Substitutions in a nanobody against a winged helix DNA-binding protein

The surface covered by this nanobody was mostly helical, with hydrophobic side chains, a short connecting loop and a few charged groups. It belonged to a winged helix DNA-binding domain-containing protein from the Terrabacteria group. Every structure and every effect on binding described here was computed, not measured.

Target sequence: MLEPRFDTVIHAPVRLRICGLLNPVDRLDFSVLRTALDISDATLSKHLKTLINAGYVASTRAASTRRTDARRLTWLSLTANGRHAFDSHILALRIIAGDPGETSSQDHVATERNRTHEPR

Starting nanobody: EVQLVESGGGLVQAGGSLRLFCAASGFTVSDYTMAWLRQAPGKRREWVALITKGGKLAYAKSVKDRFTISRDNAKNTVSLQMNSLKPEDTAIYFCAKLDFSLYYLTASWGQGTQVTVSS

Predicted structure:
């Protein structure tokens, strides 16, 4: 059951964008995330650590299809708890911003990708 | 109003090349981060490549050095050149516009174009 719940861990510009980039995919490479956000390795690592410590992001080391670089295997994904917390947070933000997004609109927060997608 | 139309997919043998195109209307591609995603059967979508507003590029590790994303602002298109294709690259490929708003990220993408790589 999704209820609006403001989340202070997620509510930072960088961490909101991290969650938003992870939400539509199963996992994402650290370097792709860093480039999309246009921030330093150190800044991204700091914010990821915060999200991991909250139980919202998982870091997974997968076996390389190449034999050479274990550290390039760091994958990032939202956990089930992280995905739920992000969706609840976005719903809370819409209410705080006075967005008339209709409290009854189902799932308009997260998942409209292959349709016209435009948030209401 | 916003439309993204992918094209250029098809059947190709391993080691071959394809070039995908994304025609955008209703917005200017250079104002947004544009990306290619793909979805293989039975899997969730994964990021393949992106180009930021400022022109920075990123690639998934599995496609780095084989795929090249580029943008043609005069034609309002984004392209994905795919070289040295492998059967693992078989997927529906989607062009995406990333739109960071005040309180959430949204992405729009088209219908996709099928790429099938035979061994």
């Amino acid at each position: 059951m999704l209820e609006p719940r403001f989340d202070t861990v997620i509510h930072a510009p960088v961490r909101l964008r991290i969650c938003g980039l992870l939400n539509p995919v199963d996992r994402l490479d650290f370097s792709v995330l860093r480039t999309a956000l246009d921030i330093s390795d150190a800044t991204l690592s700091k914010h990821l650590k915060t999200l991991i410590n909250a139980g919202y992001v998982a870091s997974t080391r997968a076996a390389s299809t190449r034999r050479t670089d274990a550290r390039r295997l760091t994958w990032l994904s939202l956990t089930a708890n992280g995905r739920h917390a992000f969706d609840s947070h976005i719903l809370a933000l819409r209410i705080i911003a006075g967005d008339p997004g209709e409290t009854s609109s189902q799932d308009h927060v997260a998942t409209e990708r292959n349709r016209t997608h435009e948030p209401r | 109003e916003v439309q993204l139309v992918e094209s250029g997919g098809g059947l190709v043998q391993a080691g071959g090349s394809l070039r995908l195109f994304c025609a955008a209307s209703g917005f200017t591609v250079s104002d947004y981060t544009m990306a290619w995603l793909r979805q293989a059967p039975g899997k969730r979508r994964e990021w393949v490549a992106l180009i930021t507003k400022g022109g920075k590029l990123a690639y998934a590790k599995s496609v780095k050095d084989r795929f090249t994303i580029s943008r043609d602002n005069a034609k309002n298109t984004v392209s994905l050149q795919m070289n040295s294709l492998k059967p693992e690259d078989t997927a529906i490929y989607f062009c995406a516009k990333l739109d960071f708003s005040l309180y959430y990220l949204t992405a729009s993408w088209g219908q996709g174009t099928q790429v099938t790589v035979s061994s």

Numbering runs sequentially along each chain and follows no antibody scheme. At the start, the nanobody's framework residue Trp47 lay against target Val25 and Leu28, CDR2 covered target Val32, Thr35 and Ala36, and CDR3 reached across target Arg17, Gly20 and Leu21. Each step substituted nanobody residues in the current lead, meaning the best design up to that point, and was compared with it.

The first step changed Ala107 to His in CDR3, where the alanine had no lasting contact with the target. This gave a predicted gain, and the variant became the current lead. The histidine hydrogen-bonded to the backbone of target Gly20, and the nanobody moved so that Trp47 rested against target Leu21. A longer side chain probably reached surface that alanine could not.

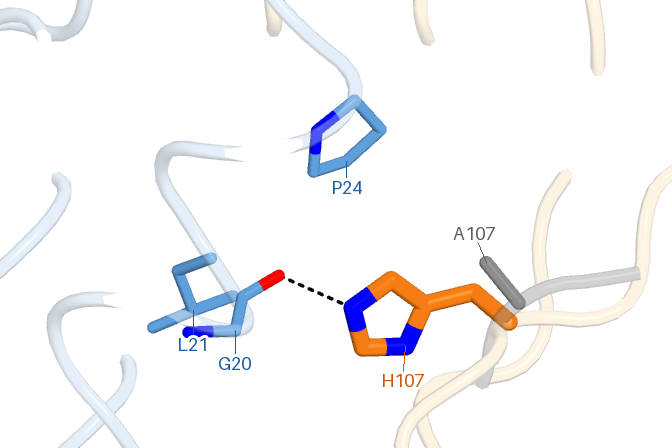
Ala107 to His beside target Gly20, Leu21 and Pro24, with the old side chain gray, the new one orange and target residues blue. Each close-up shows one of several predicted models, with close polar atoms joined by dashes; a bond that most other predictions lack is treated as absent in the text.

Next came Ala58 to Tyr, at a CDR2 position that sat against target Val32 and Thr35. The variant was expected to be a far weaker binder. It could not be placed reliably on the target, which suggested that a space suited to a methyl group had no room for an aromatic ring.

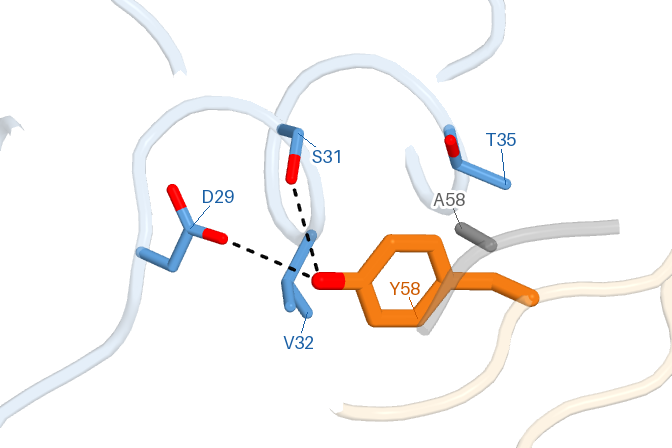
Ala58 to Tyr with target Asp29, Ser31, Val32 and Thr35.

In CDR3, Phe100 to Val replaced a ring that touched target Arg17 and Leu21. The result was a predicted loss. Valine kept contact with the arginine and hydrogen-bonded to it through the backbone, but no longer reached the leucine. It was probably too short to cover the same surface.

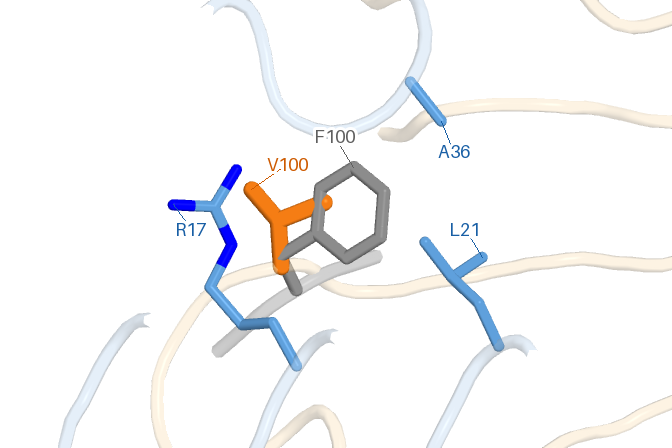
Phe100 to Val near target Arg17, Leu21 and Ala36.

Leu102 to Gly removed a CDR3 side chain with no consistent partner on the target. This design was expected to be a stronger binder and took over as the current lead. In a shifted pose, the Gly102 backbone hydrogen-bonded to target Arg17. Trp47 also reached target Pro24, Tyr103 met target His11, and the Lys61 backbone bonded to target Asp29. Glycine's flexibility may have let the loop turn its backbone toward the arginine.

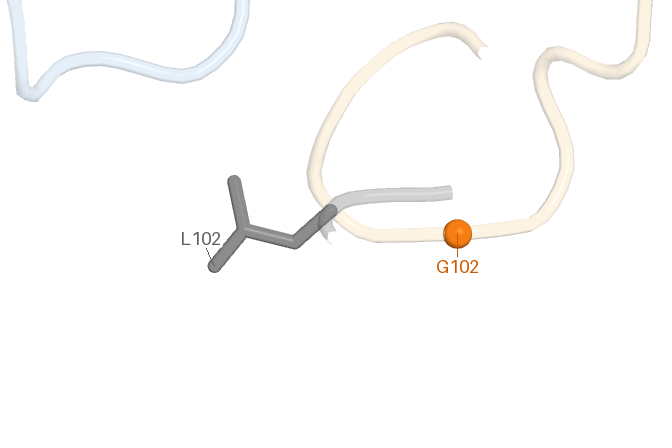
Leu102 to Gly, with the old nanobody laid onto the new pose and no target residue near enough to draw.

Tyr104 to Trp enlarged a CDR3 ring lying against target Leu16, Ile90 and Leu93. A predicted loss followed. Tryptophan traded target Leu16 for Arg94, Tyr103 also left that leucine, and the bond from Gly102 to target Arg17 disappeared. The extra bulk seemed to draw the loop away from the helix carrying the arginine.

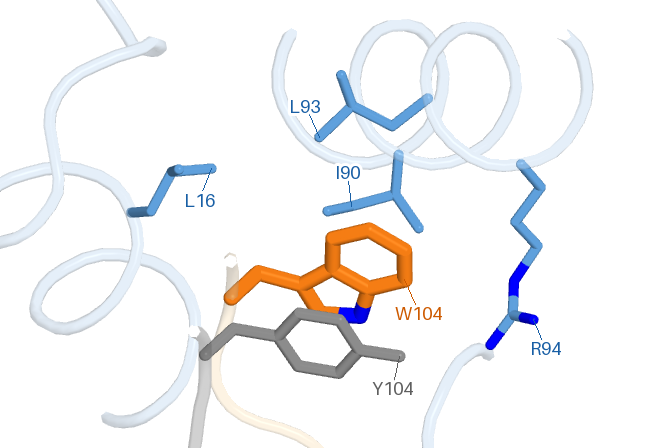
Tyr104 to Trp among target Leu16, Ile90, Leu93 and Arg94.

Two CDR2 substitutions then came together, Leu50 to Ser and Tyr59 to Leu. Leu50 had rested on target Ala36, while Tyr59 only grazed target Asp29 and Val32. The predicted loss was large, and no dependable pose emerged. Losing a hydrophobic contact at position 50 was a plausible cause, but the two effects could not be separated.

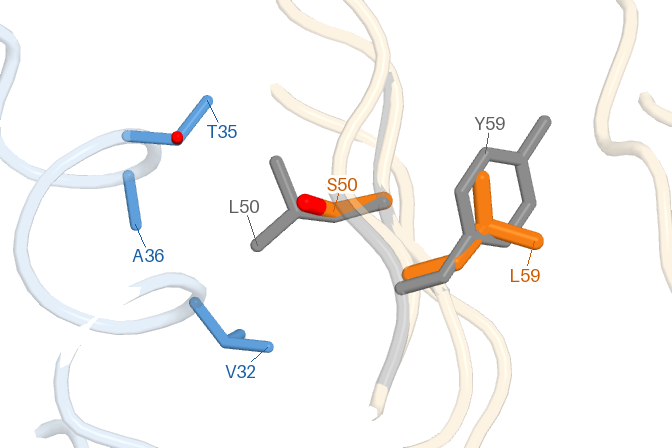
Leu50 to Ser and Tyr59 to Leu, laid onto the earlier design's pose beside target Val32, Thr35 and Ala36.

Another pair combined Tyr59 to Val with Leu105 to Asn. The tyrosine was at the fringe of the interface, whereas Leu105 in CDR3 covered target Gly20 and Leu21. The pair was expected to make a weaker binder. Asparagine hydrogen-bonded to the backbone of target Leu16 but gave up target Leu21. Framework Arg45 lost its bonds to the backbone of target Pro24 and Asp26, and Gly102 lost its bond to target Arg17. A polar amide may have suited this greasy patch poorly, though Val59 could have contributed.

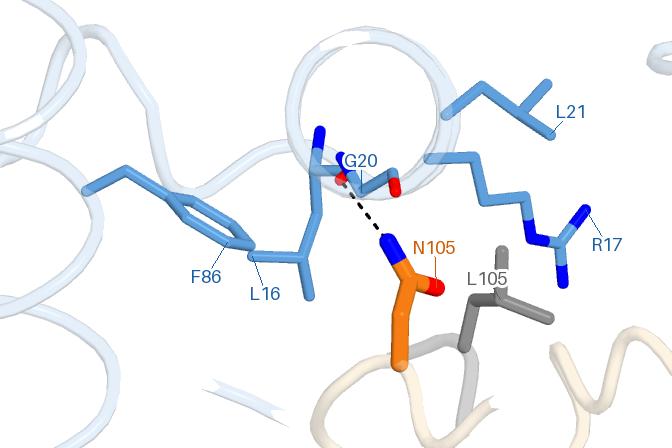
Leu105 to Asn with target Leu16, Arg17, Gly20 and Leu21.

Tyr103 to Gly was tried alongside His107 to Ile. In the current lead, the tyrosine touched target His11 and Leu16, and the histidine leaned on target Pro24. Predicted binding was essentially unchanged, so neither was kept. Gly103 only skimmed target Leu16, Ile107 only skimmed target Gly20 and Pro24, and several framework contacts vanished. The contacts did not explain why the design held level.

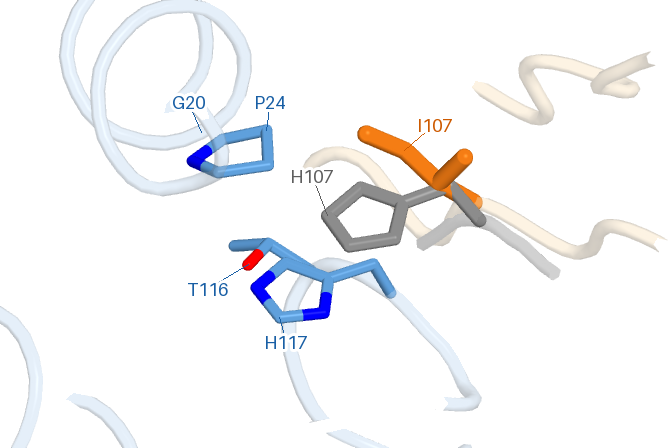
His107 to Ile near target Gly20, Pro24, Thr116 and His117.

Tyr59 to Phe took the hydroxyl off a ring that brushed target Asp29 and Val32. It made little difference to predicted binding, and the current lead stayed. Phenylalanine still brushed the valine, while Lys61 lost touch with target Leu73. The hydroxyl apparently contributed little.

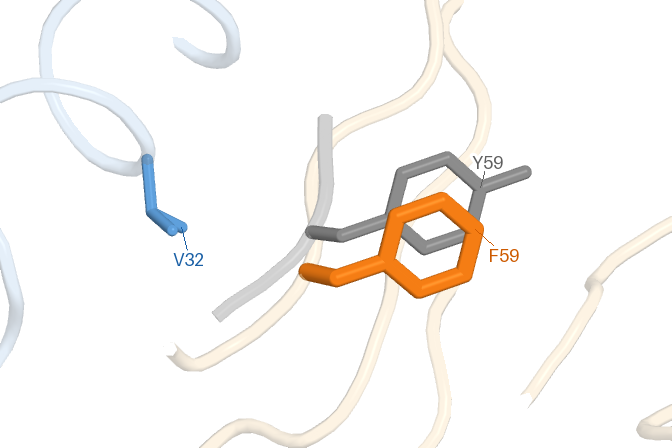
Tyr59 to Phe beside target Val32.

Tyr103 to Gly was then made alone, removing the ring from target His11 and Leu16. It produced a predicted loss. Glycine made only glancing contacts, and although Arg44 gained a bond to the backbone of target Asn23, hydrogen bonds from Arg45, Lys61 and Gly102 were lost. The ring probably helped seat the loop. Since the same substitution had been neutral when paired with Ile107, the isoleucine may have offset its cost.

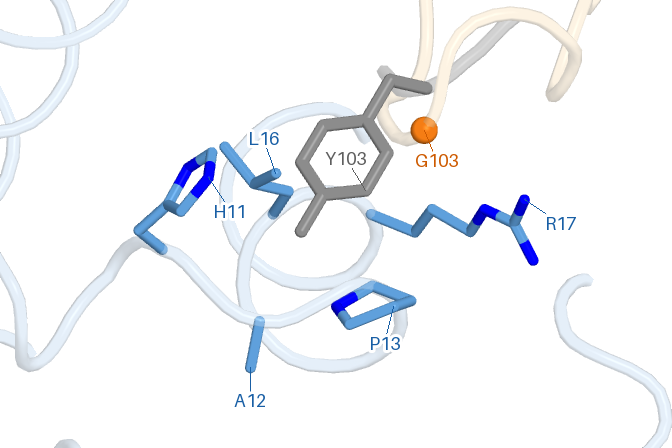
Tyr103 to Gly with target His11, Ala12, Pro13, Leu16 and Arg17.

The following step joined Leu50 to Val with His107 to Phe, at positions touching target Ala36 and Pro24, respectively. Together they brought a predicted gain and were carried forward. Valine kept the alanine contact, and phenylalanine spread over target Gly20, Leu21 and Pro24. The pose shifted, parting Trp47 from target Pro24 and Tyr103 from target His11. Broader nonpolar coverage at position 107 could have helped, but neither substitution was tested alone.

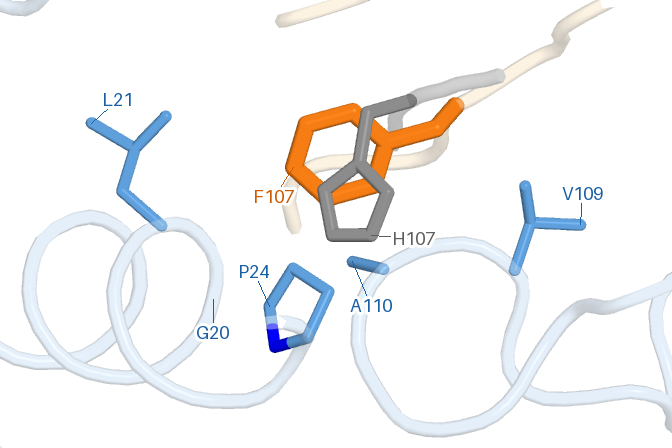
His107 to Phe with target Gly20, Leu21 and Pro24.

On this new background, Tyr103 to Gly was paired with Thr106 to Ser. The tyrosine now lay against target Ala97, and the threonine had no stable contact. This variant was expected to be a weaker binder. Gly103 hardly reached target Leu16, Ser106 found no partner, and Tyr104 came off target Ile90. Removal of the ring was the likelier cause, given its earlier effect alone.

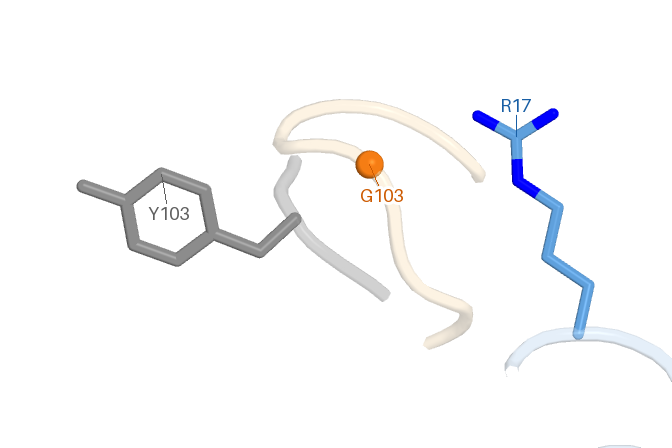
Tyr103 to Gly near target Arg17, with the old nanobody laid onto the new pose.

Back in CDR2, Thr52 to His altered a residue resting on target Thr35. The prediction showed neither a clear gain nor a clear loss, and threonine stayed. Histidine touched target Asp38 instead, while Val50 added target Val32 and Thr35 and Phe100 added target Leu37. These extra contacts did not translate into stronger predicted binding.

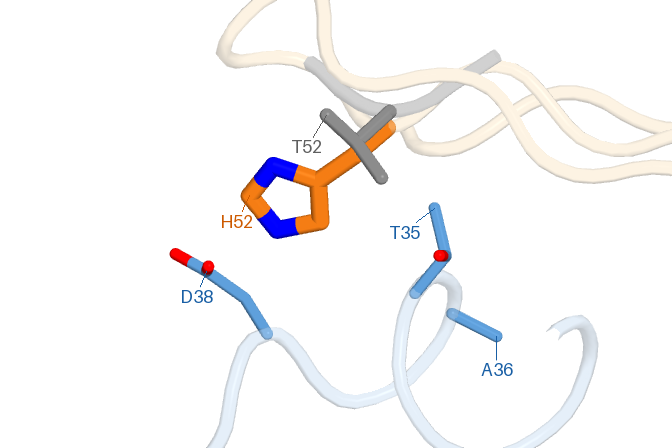
Thr52 to His beside target Thr35, Ala36 and Asp38.

Thr52 to Ser trimmed a methyl group from the same neighbor of target Thr35. Expected binding stayed about level, and the current lead was retained. Serine made only faint contact there, but Thr33 met target Ala36, Trp47 met target Val32, and Arg44 bonded to the backbone of target Asn23. Position 52 appeared to tolerate both larger and smaller polar residues.

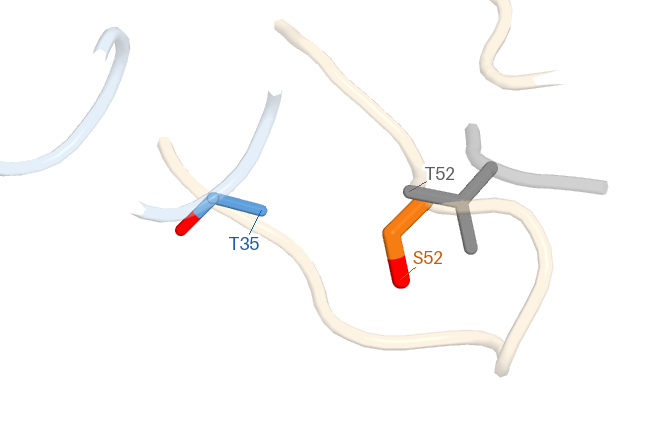
Thr52 to Ser beside target Thr35.

Leu105 to Trp put a large ring where leucine had covered target Gly20 and Leu21. The outcome was a predicted loss. Tryptophan lay on target Leu16 and Gly20, and nearby Phe107 lost its hold on target Gly20 and Leu21. The two aromatic side chains may have competed for one small patch.

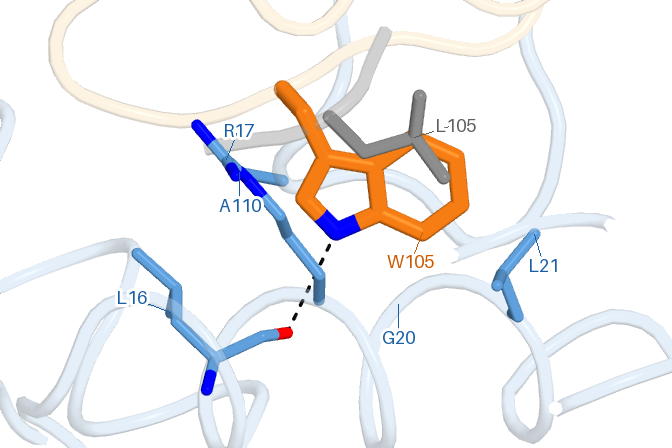
Leu105 to Trp with target Leu16, Arg17, Gly20 and Leu21.

Val50 to Tyr and Phe100 to Met were made together. The valine had touched target Ala36, and the phenylalanine had lain along target Arg17 while bonding to it through the backbone. A much weaker binder was expected, with no trustworthy pose to inspect. Tyrosine may have crowded the helix facing CDR2, although methionine's share of the loss was unknown.

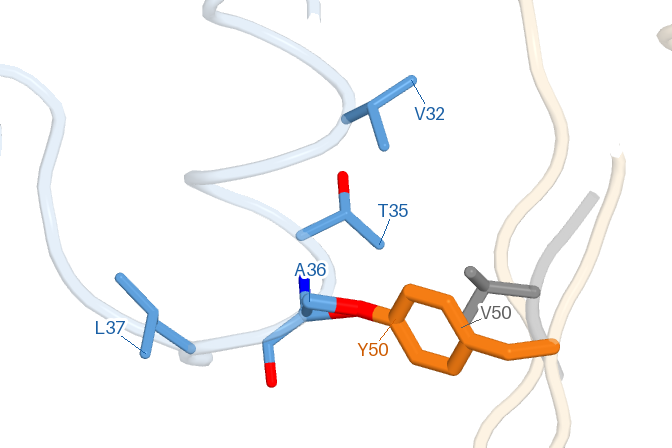
Val50 to Tyr with target Val32, Thr35, Ala36 and Leu37.

Phe100 to Asp with Tyr104 to Val replaced the rings that contacted target Arg17 and Ile90, respectively. This gave a large predicted loss. Yet aspartate formed a salt bridge with the arginine, Leu105 also touched it, and valine kept the isoleucine contact. One possible reading was that the salt bridge could not repay the cost of stripping water from a charge and losing an aromatic surface, though Val104 may also have mattered.

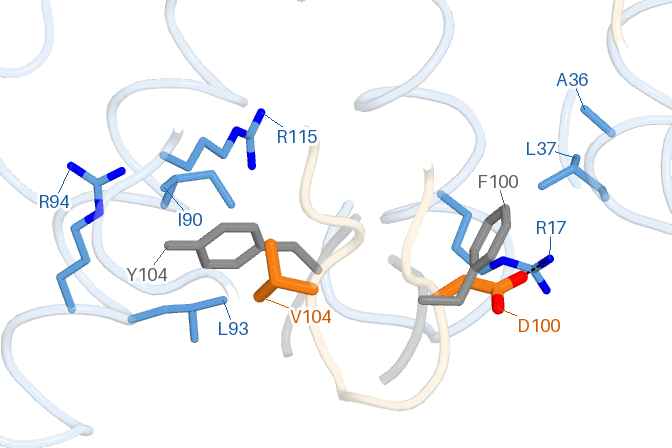
Phe100 to Asp and Tyr104 to Val with target Arg17, Ala36, Leu37, Ile90 and Leu93.

Tyr104 to Gly was combined with Phe107 to Ile. The tyrosine had rested on target Ile90, and the phenylalanine on target Gly20, Leu21 and Pro24. The variant was expected to be a stronger binder and became the current lead. The Gly104 backbone hydrogen-bonded to target Arg17, while Ile107 just grazed target Gly20. As the pose adjusted, Phe100 gained target Ala36 and Leu37, and Tyr103 returned to target His11. The slimmer loop probably closed more snugly around the arginine, but the credit belonged to the pair.

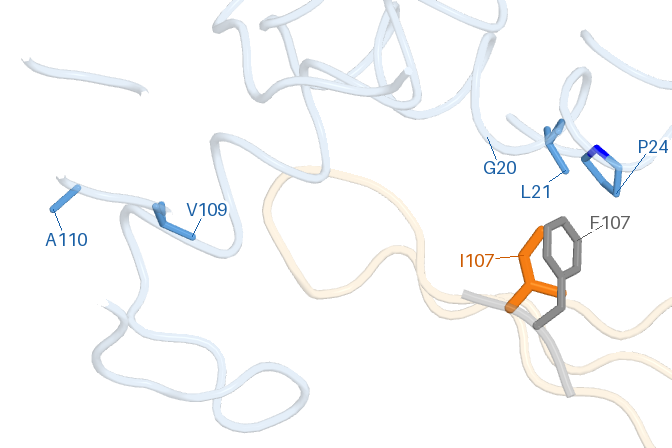
Phe107 to Ile near target Gly20, Leu21 and Pro24.

Phe100 to Trp expanded the ring that now touched target Arg17, Ala36 and Leu37. It led to a predicted loss. Tryptophan kept those neighbors and added target Leu21, but the backbone bonds from positions 100 and 102 to the arginine were gone. Tyr103 swung from target His11 and Ala12 over to target Leu93, Arg94 and Ala97. The larger ring seemed to gain surface at the expense of the loop's fit.

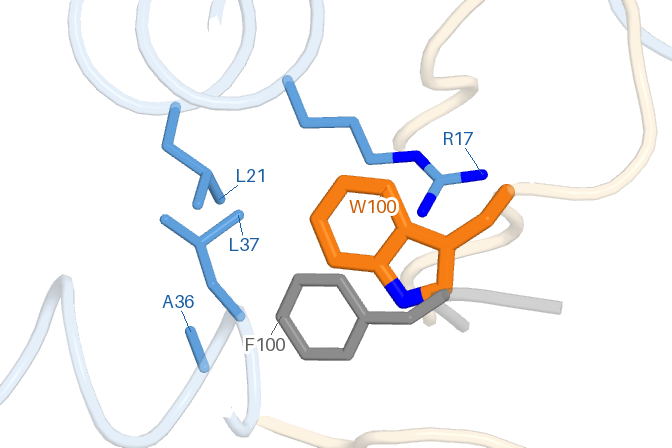
Phe100 to Trp with target Arg17, Leu21, Ala36 and Leu37.

The best design overall carried Leu50 to Val, Leu102 to Gly, Tyr104 to Gly and Ala107 to Ile. It was expected to be a far stronger binder than the starting nanobody, and its interface was modelled with confidence.

Final nanobody: EVQLVESGGGLVQAGGSLRLFCAASGFTVSDYTMAWLRQAPGKRREWVAVITKGGKLAYAKSVKDRFTISRDNAKNTVSLQMNSLKPEDTAIYFCAKLDFSGYGLTISWGQGTQVTVSS

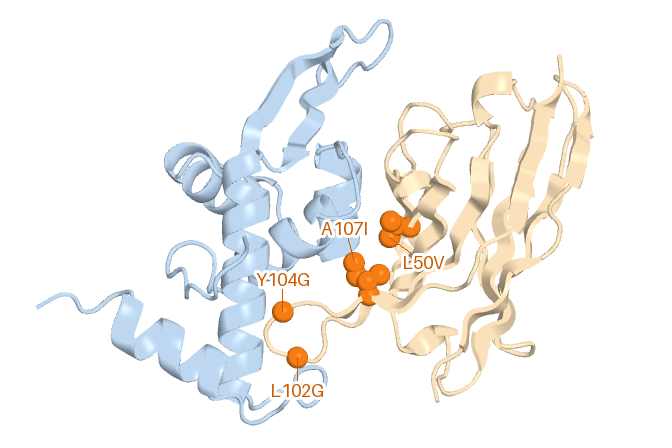
The whole final complex, with the target pale blue, the nanobody pale orange and side chains that differ from the start as orange spheres.

Taken together, the predictions favored a CDR3 that offered its backbone to target Arg17, with hydrogen bonds from Phe100, Gly102 and Gly104. Hydrophobic side chains of the right size surrounded those bonds. Phenylalanine at 100 did better than valine or tryptophan, Tyr103 covered target His11, Ala12, Pro13 and Leu16, and Leu105 suited target Gly20 and Leu21. Position 107 accepted several residues larger than alanine.

Outside CDR3, the favored designs kept compact nonpolar residues, Ala58 and valine or leucine at 50, against target Val32, Thr35 and Ala36, while positions 52 and 59 allowed some variation. In the final model Trp47 covered target Leu21, Val25 and Leu28, and Arg44 and Lys56 formed salt bridges with target Asp26 and Asp38, respectively, although none of these three was varied. The predictions argued against tyrosine at 58, tryptophan at 100, 104 or 105, and removal of the ring at 103. On the weaker evidence of paired substitutions, they also disfavored serine or tyrosine at 50, aspartate at 100 and asparagine at 105.